Engineer: One aspartate on the target, a phage protein, sits in a loop ringed by side chains from an antibody Fv.

The target is: MKEIIKEIVSTSKRYKVQVIKRNDGFYTTEVFAWFEDYGYEYWAPIKQGLSLIDTENHAISIAIEHLKVYSGESD

The starting Fv is: VH: QVQLVQSGAEVKKPGASVKVSCKASGYTFRSYITHWVRQAPGQGLEWMGYIDPGSGNTKYNEKFRGKATMTSDTSASTAYMELSSLRSDDTAVYYCARSDIGGVDGVYWGQGTTVTVSS VL: DIVMTQSPSTLSASVGDRVTITCKASQDIDDDLAWYQQKPGKAPKLLISDATNLQSGVPSRFSGSGSGTEFTLTISSLQPDDFATYFCQQYYSIQYTFGQGTKLEIK

The predicted pose of the binder on its target:
């Protein structure tokens, strides 16, 4: 079971990151990209399980770093 | 390549202490919890606790509170576990692990460190 | 703590056999259950996560099933390389616990 704690969308709105709380109390991150395939538009995960952190604040900081890395966007 | 390399085998007398190291490479050390797990000879696995190198937070299995002390050196990408007041029943193989069960990265184990406590 | 109980403790079987190992949890753990293989002198190797999710590089003869309190690891056609001890682990709670293990002996 997982609970999405926070979602941060990149400046271009082509990428987003989710901070996810697990049953065991740890937080992980998932990065999504926006896809447009022949008339279909959707969010799909491109990176999952990029971290495992014991506090929400630390996980949010790591999620922001991951979003910048995988989007290639500075702000 | 994710890799966890532990310090070598130790032979200790009762009452001594030992500090086992676990050097991480191939990943961002501060972004993942490091677990410690022990396995006594011929026995199953026991979770001892974890350290989060990014925050410095630790959590211990109550069985090992006061016995084990977990620390890390983020600049060296190394986790440590110190066992104090050693007894013969502390003889075991001690593993460090980076665990991401339920994610895509899986679980990575160190090779284990054998600690033998004998008079 | 969540107690994980494996059965059998030891299992003897021949190459080509279908074998099953069971793991019971003392409470509902959803599907937060992993299976490990451990060979002598080696660290455990993750085979299955989330009760049924086969890890990359693990042969397809391994499969997992179950949810809640009862879980099964199945090897559909036993190979010589499968001689090992198998452990289940719950990660529903931070107080991670492992089953006692099942030693698989190949005749």
């Amino acid at each position: 079971m997982k609970e999405i704690i926070k979602e941060i969308v990149s400046t271009s709105k082509r990428y987003k990151v989710q901070v996810i709380k697990r049953n065991d109390g740890f937080y992980t991150t998932e990065v999504f990209a926006w896809f447009e395939d022949y008339g279909y538009e959707y969010w799909a995960p491109i990176k999952q399980g990029l971290s495992l952190i014991d506090t929400e604040n630390h996980a949010i900081s790591i999620a922001i770093e991951h979003l910048k890395v995988y989007s290639g966007e500075s702000d | 390549q994710v890799q966890l390399v532990q310090s070598g085998a130790e032979v200790k007398k009762p009452g001594a202490s030992v500090k086992v190291s676990c050097k991480a490479s191939g990943y961002t050390f501060r972004s993942y919890i490091t677990h410690w797990v022990r396995q006594a000879p011929g026995q199953g696995l026991e979770w001892m606790g974890y350290i989060d190198p990014g925050s410095g937070n630790t959590k211990y299995n109550e069985k090992f509170r006061g016995k084990a002390t977990m620390t890390s050196d983020t600049s060296a990408s190394t986790a440590y576990m110190e066992l104090s007041s050693l007894r013969s029943d502390d003889t075991a193989v001690y593993y460090c692990a980076r665990s991401d069960i339920g994610g895509v990265d899986g679980v990575y184990w160190g090779q284990g460190t054998t600690v033998t406590v004998s008079s | 703590d969540i107690v994980m109980t494996q059965s059998p403790s030891t299992l003897s079987a021949s190459v080509g056999d279908r074998v099953t190992i069971t793991c019971k949890a003392s409470q509902d753990i959803d599907d937060d259950l992993a299976w490990y293989q451990q060979k002598p002198g080696k660290a455990p190797k993750l085979l299955i996560s989330d009760a049924t999710n086969l890890q990359s590089g693990v042969p397809s003869r391994f499969s997992g099933s179950g949810s809640g309190t009862e879980f099964t690891l199945t090897i559909s056609s036993l190979q010589p390389d499968d001689f090992a001890t198998y452990f289940c682990q719950q990660y529903y709670s931070i107080q991670y616990t492992f089953g006692q293990g099942t030693k698989l002996e190949i005749k």

Analyst: Every structure and binding change here is a computed prediction, not an observation. Numbering is sequential along each chain. Binder residues carry VH or VL, and the rest are the target's.

Engineer: VH Tyr32 hydrogen-bonds to the backbone of Gly49 and Leu50 and rests against Leu50 and Ser51. Would ordering VH Tyr32His give me a better binder?

Analyst: No, a worse one is predicted, with no reliable pose. The shorter histidine probably cannot reach backbone contacts that this design uses. The start remains the parent, our best so far.

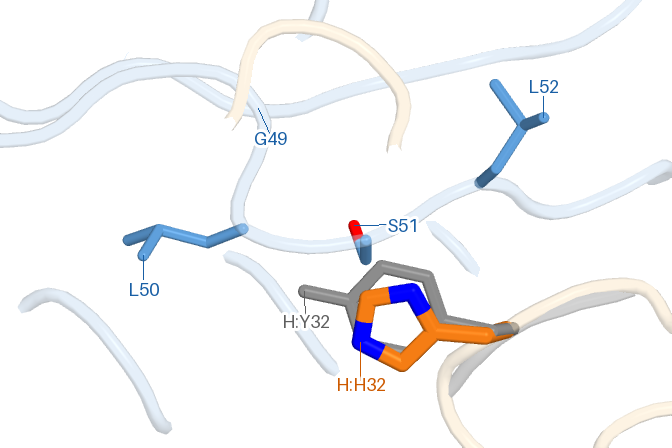
VH Tyr32His is overlaid on the parent's pose, old side chain gray and new orange, with target Gly49, Leu50, Ser51 and Leu52 in blue. These views use one predicted model apiece and draw its polar contacts as dashes; a bond that most other predictions lack is treated as absent in the text.

Engineer: VH Tyr50 and VH Ser55 hydrogen-bond to Asp54, that ringed aspartate, while the tyrosine and VL Ile94 touch Phe26. Is VH Tyr50Asn + VH Ser55Tyr + VL Ile94Arg expected to increase affinity?

Analyst: No, a decrease is expected. The new contacts are uncertain, but the substitutions may disturb both the donors around Asp54 and the nonpolar cover on Phe26.

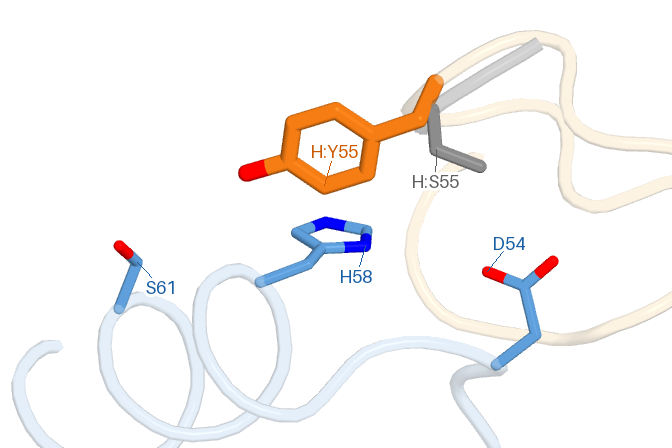
VH Ser55Tyr is overlaid on the parent's pose near target Asp54, His58 and Ser61.

Engineer: VH Asp52 hydrogen-bonds to Asp54's backbone, VH Ser55 to its side chain, and VH Asp100 forms a salt bridge with Arg22. With VH Asp52Leu + VH Ser55His + VH Asp100Ile, would binding strengthen?

Analyst: No, it is predicted to weaken, and the placement is unclear. Removing a negative charge beside Asp54 perhaps fails to repay the lost polar contacts.

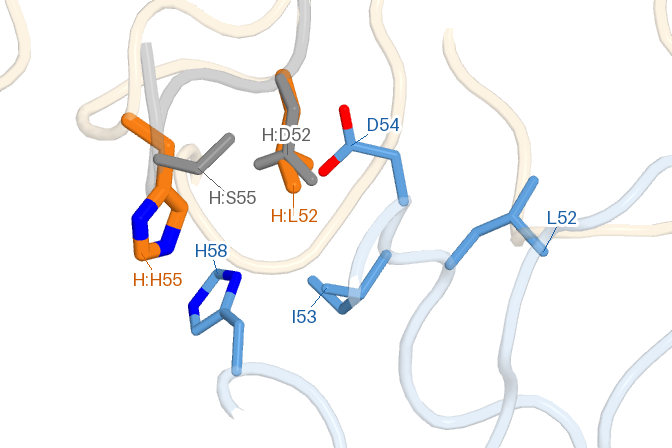
VH Asp52Leu + VH Ser55His is overlaid on the parent's pose near target Ile53 and Asp54.

Engineer: VH Ile101's backbone hydrogen-bonds to Arg22, VL Tyr91 grazes Arg22 and Asp24, and VL Tyr92 lies against Asn23. Does VH Ile101Leu + VL Tyr91Lys + VL Tyr92His bind better?

Analyst: No, modelled binding is worse, without a settled pose. A lysine near Arg22 may be repelled, though no single substitution can be blamed.

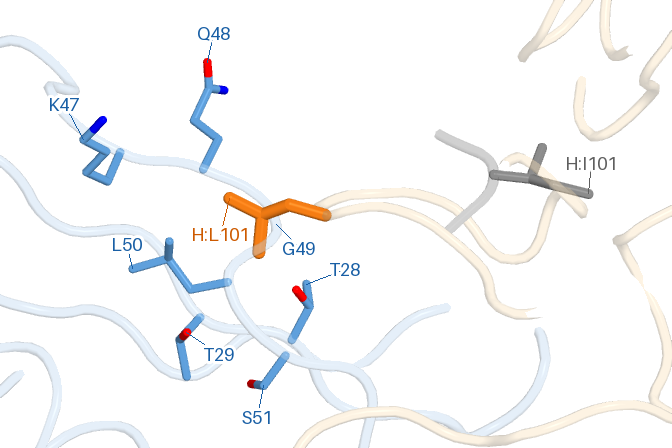
VH Ile101Leu is overlaid on the parent's pose near target Thr28, Gln48 and Gly49.

Engineer: VH Ile33 touches Phe26 and Leu52 and pairs backbones with Leu52, while VH Asp105 brushes Gly49. For VH Ile33Tyr + VH Asp105Leu, stronger or weaker?

Analyst: Weaker, by prediction. No dependable structure emerges, but tyrosine may be too bulky for the space beside Phe26 and Leu52.

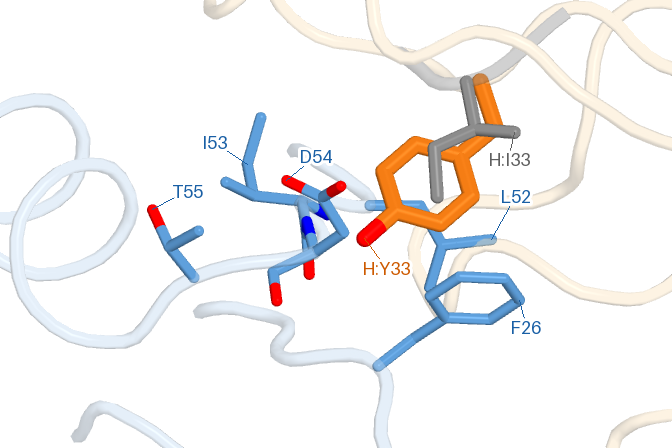
VH Ile33Tyr is overlaid on the parent's pose near target Phe26 and Leu52.

Engineer: VH Gly54 just reaches His58, and VH Asn57 hydrogen-bonds to Asp54. Is VH Gly54Ser + VH Asn57Leu a stronger binder than the parent, or a weaker one?

Analyst: A weaker one is predicted, its contacts unresolved. Leucine's side chain cannot donate a hydrogen bond to Asp54, a plausible cost.

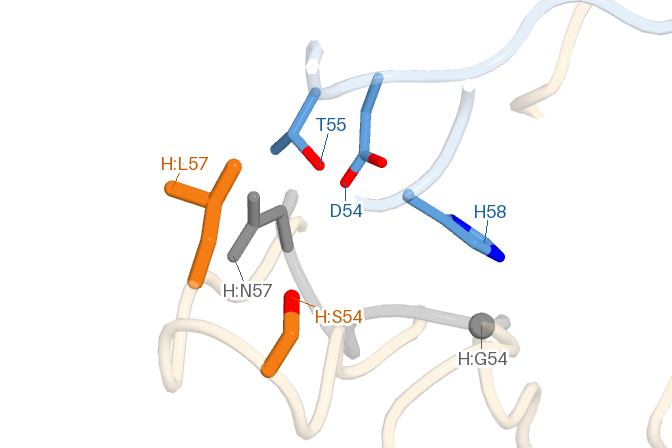
VH Gly54Ser + VH Asn57Leu appears with target Asp54, Thr55 and His58.

Engineer: VH Ser31 pairs backbones with Leu52, VH Val104 leans on Gln48, and VL Gln95 has no lasting target contact. Would VH Ser31Asp + VH Val104Asp + VL Gln95Pro give me a better binder?

Analyst: Yes, a far better one is predicted, and it becomes the parent. VH Asp31 keeps the pairing, hydrogen-bonds to His58 and touches Ile62. VH Asp104 adds a hydrogen bond to Gln48's backbone. Elsewhere, VH Asp105 gains a salt bridge with Lys47, while VH Arg30 loses one with Glu65. The added polar contacts probably help, but the three substitutions cannot be separated.

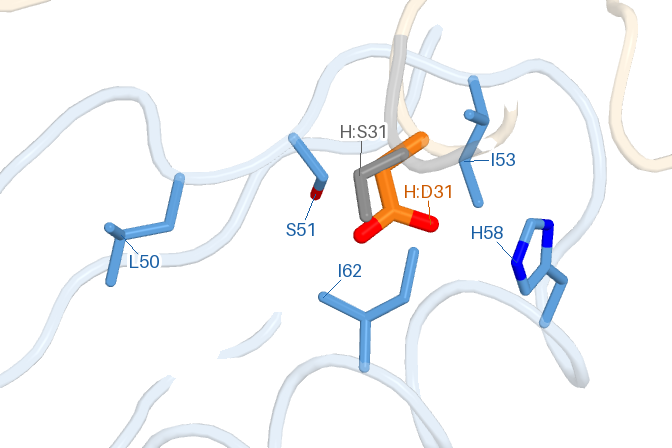
VH Ser31Asp appears with target Ser51, His58 and Ile62.

Engineer: VH Ser99 only skims Leu52. Is VH Ser99Leu expected to increase affinity?

Analyst: Yes, an increase is expected, and it carries forward. The leucine also only skims Leu52, so direct contact does not explain the gain. It may reposition neighbouring loops: VH Asp105 now touches Leu50 and hydrogen-bonds to Ser51's backbone, while VH Asp31 and VH Tyr32 lose their bonds to the target's backbone.

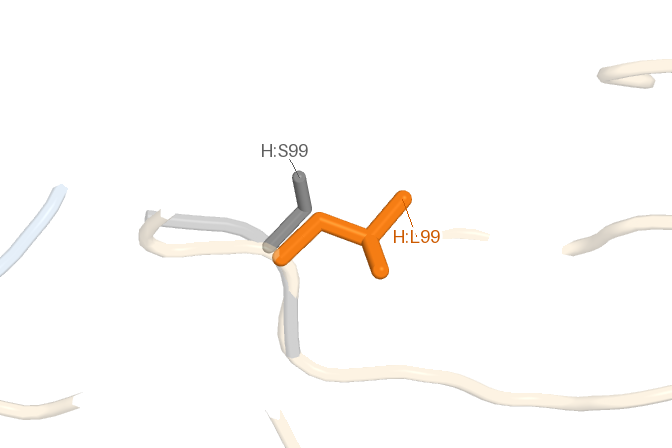
VH Ser99Leu appears with no target residue close enough to draw.

Engineer: VH Arg30 now hydrogen-bonds to His58, and VH Tyr32 rests on Ser51. With VH Arg30Thr + VH Tyr32His, would binding strengthen?

Analyst: Yes, it is predicted to strengthen, making this candidate the parent. VH Thr30 grazes Ile53 and His58, VH His32 keeps the Ser51 contact, and VH Asp31 pairs with Leu52 again. Histidine may be tolerable now because the tyrosine's hydrogen bonds are already gone, though either substitution could supply the gain.

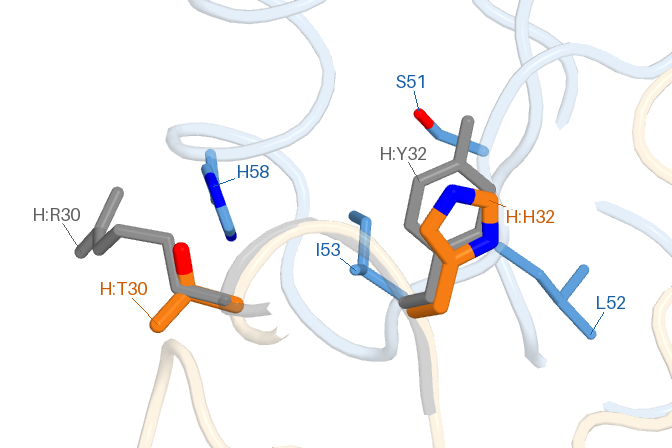
VH Arg30Thr + VH Tyr32His appears with target Ser51, Leu52, Ile53 and His58.

Engineer: VH Ser55 hydrogen-bonds to Asp54, and VL Tyr96 to Asp24. Does VH Ser55Arg + VL Tyr96Glu bind better?

Analyst: No, computed binding is far worse, with no trustworthy pose. Glutamate probably repels Asp24, and arginine may crowd Asp54 despite its complementary charge.

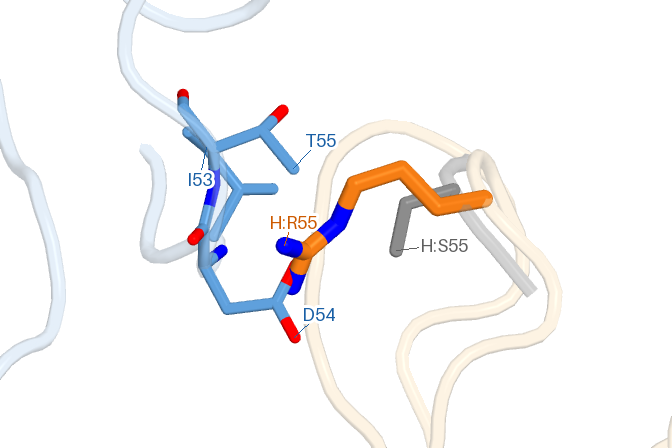
VH Ser55Arg is overlaid on the parent's pose near target Ile53, Asp54 and Thr55.

Engineer: VH Tyr50 covers Phe26 and, like VH Ser55, hydrogen-bonds to Asp54. For VH Tyr50Ile + VH Ser55Lys, stronger or weaker?

Analyst: Much weaker, by prediction. The geometry is uncertain, but a flexible positive charge seems a poor replacement for two placed hydroxyls and an aromatic ring.

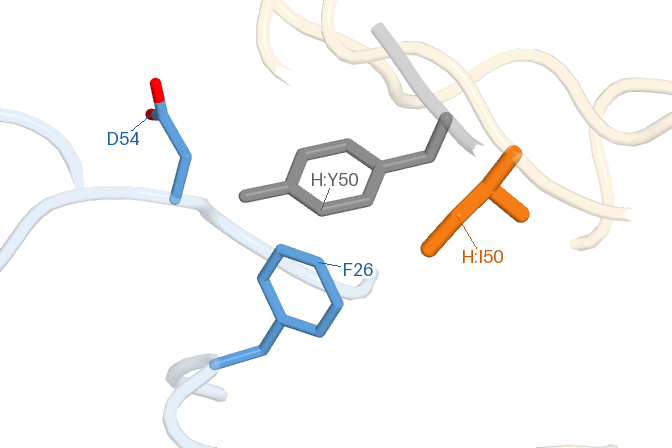
VH Tyr50Ile appears with target Phe26 and Asp54.

Engineer: VH Asp31 contacts Leu52, His58 and Ile62, and VL Ile94 touches Phe26. Is VH Asp31Phe + VL Ile94Lys a stronger binder than the parent, or a weaker one?

Analyst: Neither, predicted binding is about equal, so the parent stays. VH Phe31 keeps Leu52 and Ile62, exchanging the His58 bond for a backbone hydrogen bond to Ser51. VL Lys94 still lies against Phe26 and bonds to Asp24's backbone. Gains and losses may cancel.

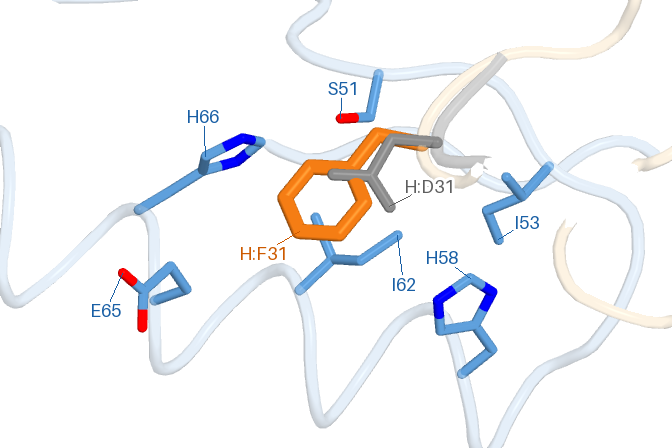
VH Asp31Phe appears with target Ser51, His58 and Ile62.

Engineer: VL Tyr96 both touches and hydrogen-bonds to Asp24. Would ordering VL Tyr96Phe give me a better binder?

Analyst: No, a far worse one is predicted, with no clear placement. Only the hydroxyl is removed, which suggests its bond to Asp24 matters greatly.

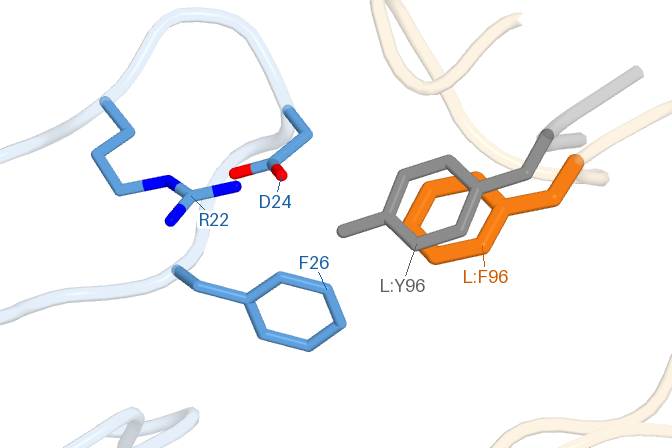
VL Tyr96Phe appears with target Arg22, Asp24 and Phe26.

Engineer: VH Ile33 nestles among Phe26, Leu52 and Ile53. Is VH Ile33Arg expected to increase affinity?

Analyst: No, a large decrease is expected. The pose shifts, with arginine forming a salt bridge to Glu65 and touching Lys68. VH Asp31, VH His32 and VH His35 lose contacts with Leu52, Ser51 and Phe26 respectively. The hydrophobic patch apparently cannot accommodate a long, charged side chain.

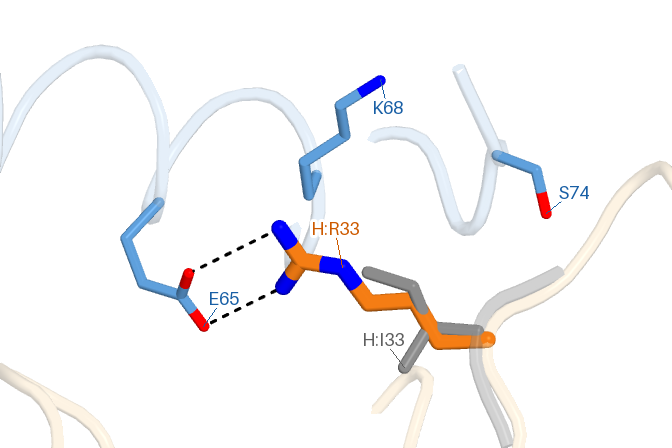
VH Ile33Arg appears near target Glu65, Lys68 and Ser74, with the parent overlaid on the new pose.

Engineer: VH Asn57 sits against Asp54 and hydrogen-bonds to it. With VH Asn57Trp, would binding strengthen?

Analyst: No, it is predicted to weaken sharply. Tryptophan touches Asp54 without the hydrogen bond, and VH Asp31 loses its bond to His58. As with leucine here, nonpolar bulk seems unable to replace the amide.

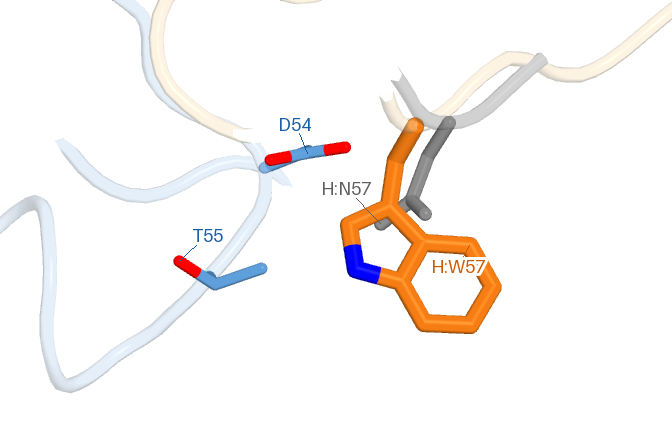
VH Asn57Trp appears with target Asp54 and Thr55.

Engineer: VH Tyr50 spans Phe26 and Asp54, while VH Asp105 touches Leu50 and bonds to Ser51's backbone. Does VH Tyr50Asn + VH Asp105Glu bind better?

Analyst: No, modelled binding is far worse. VH Asn50 loses Asp54 and scarcely reaches Phe26, and VH Glu105 keeps Leu50 but loses the Ser51 bond. One side chain may be too short and the other too long.

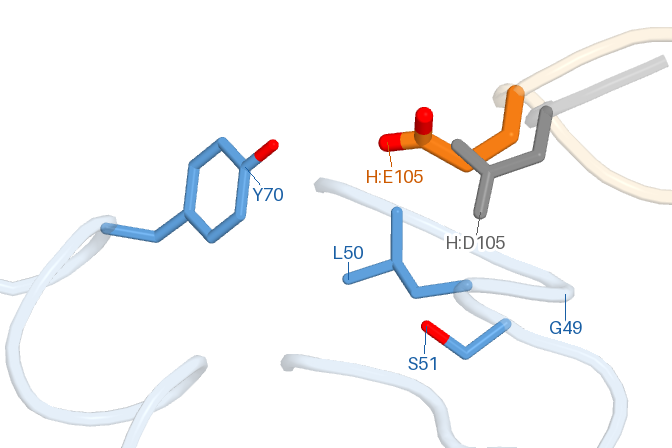
VH Asp105Glu appears with target Gly49, Leu50, Ser51 and Tyr70.

Engineer: Which candidate is best overall?

Analyst: VH Arg30Thr + VH Ser31Asp + VH Tyr32His + VH Ser99Leu + VH Val104Asp + VL Gln95Pro, predicted to bind far better than the start, with a confidently modelled interface.

Its sequence is: VH: QVQLVQSGAEVKKPGASVKVSCKASGYTFTDHITHWVRQAPGQGLEWMGYIDPGSGNTKYNEKFRGKATMTSDTSASTAYMELSSLRSDDTAVYYCARLDIGGDDGVYWGQGTTVTVSS VL: DIVMTQSPSTLSASVGDRVTITCKASQDIDDDLAWYQQKPGKAPKLLISDATNLQSGVPSRFSGSGSGTEFTLTISSLQPDDFATYFCQQYYSIPYTFGQGTKLEIK

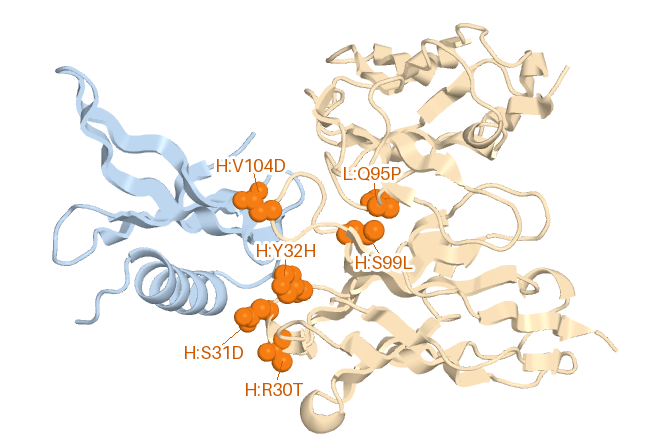
The whole complex shows the target in pale blue, the binder in pale orange, and side chains differing from the start as orange spheres.

Engineer: What does this target want from a binder?

Analyst: The predictions favor neutral hydrogen-bond donors at its aspartates: VH Tyr50, VH Ser55 and VH Asn57 around Asp54, and VL Tyr96 at Asp24. They favor a compact hydrophobic residue, VH Ile33, against Phe26 and Leu52, and short polar ones, VH Asp104 and VH Asp105, along the backbone from Gln48 to Ser51. VH Leu99 seems to help indirectly, while VH position 31 and VL position 94 tolerate change, at least together.

They disfavor removing the hydroxyl of VL Tyr96, putting bulk or charge at VH position 33, and swapping the donors around Asp54 for large or positive side chains, although VH positions 50 and 55 change only alongside other substitutions.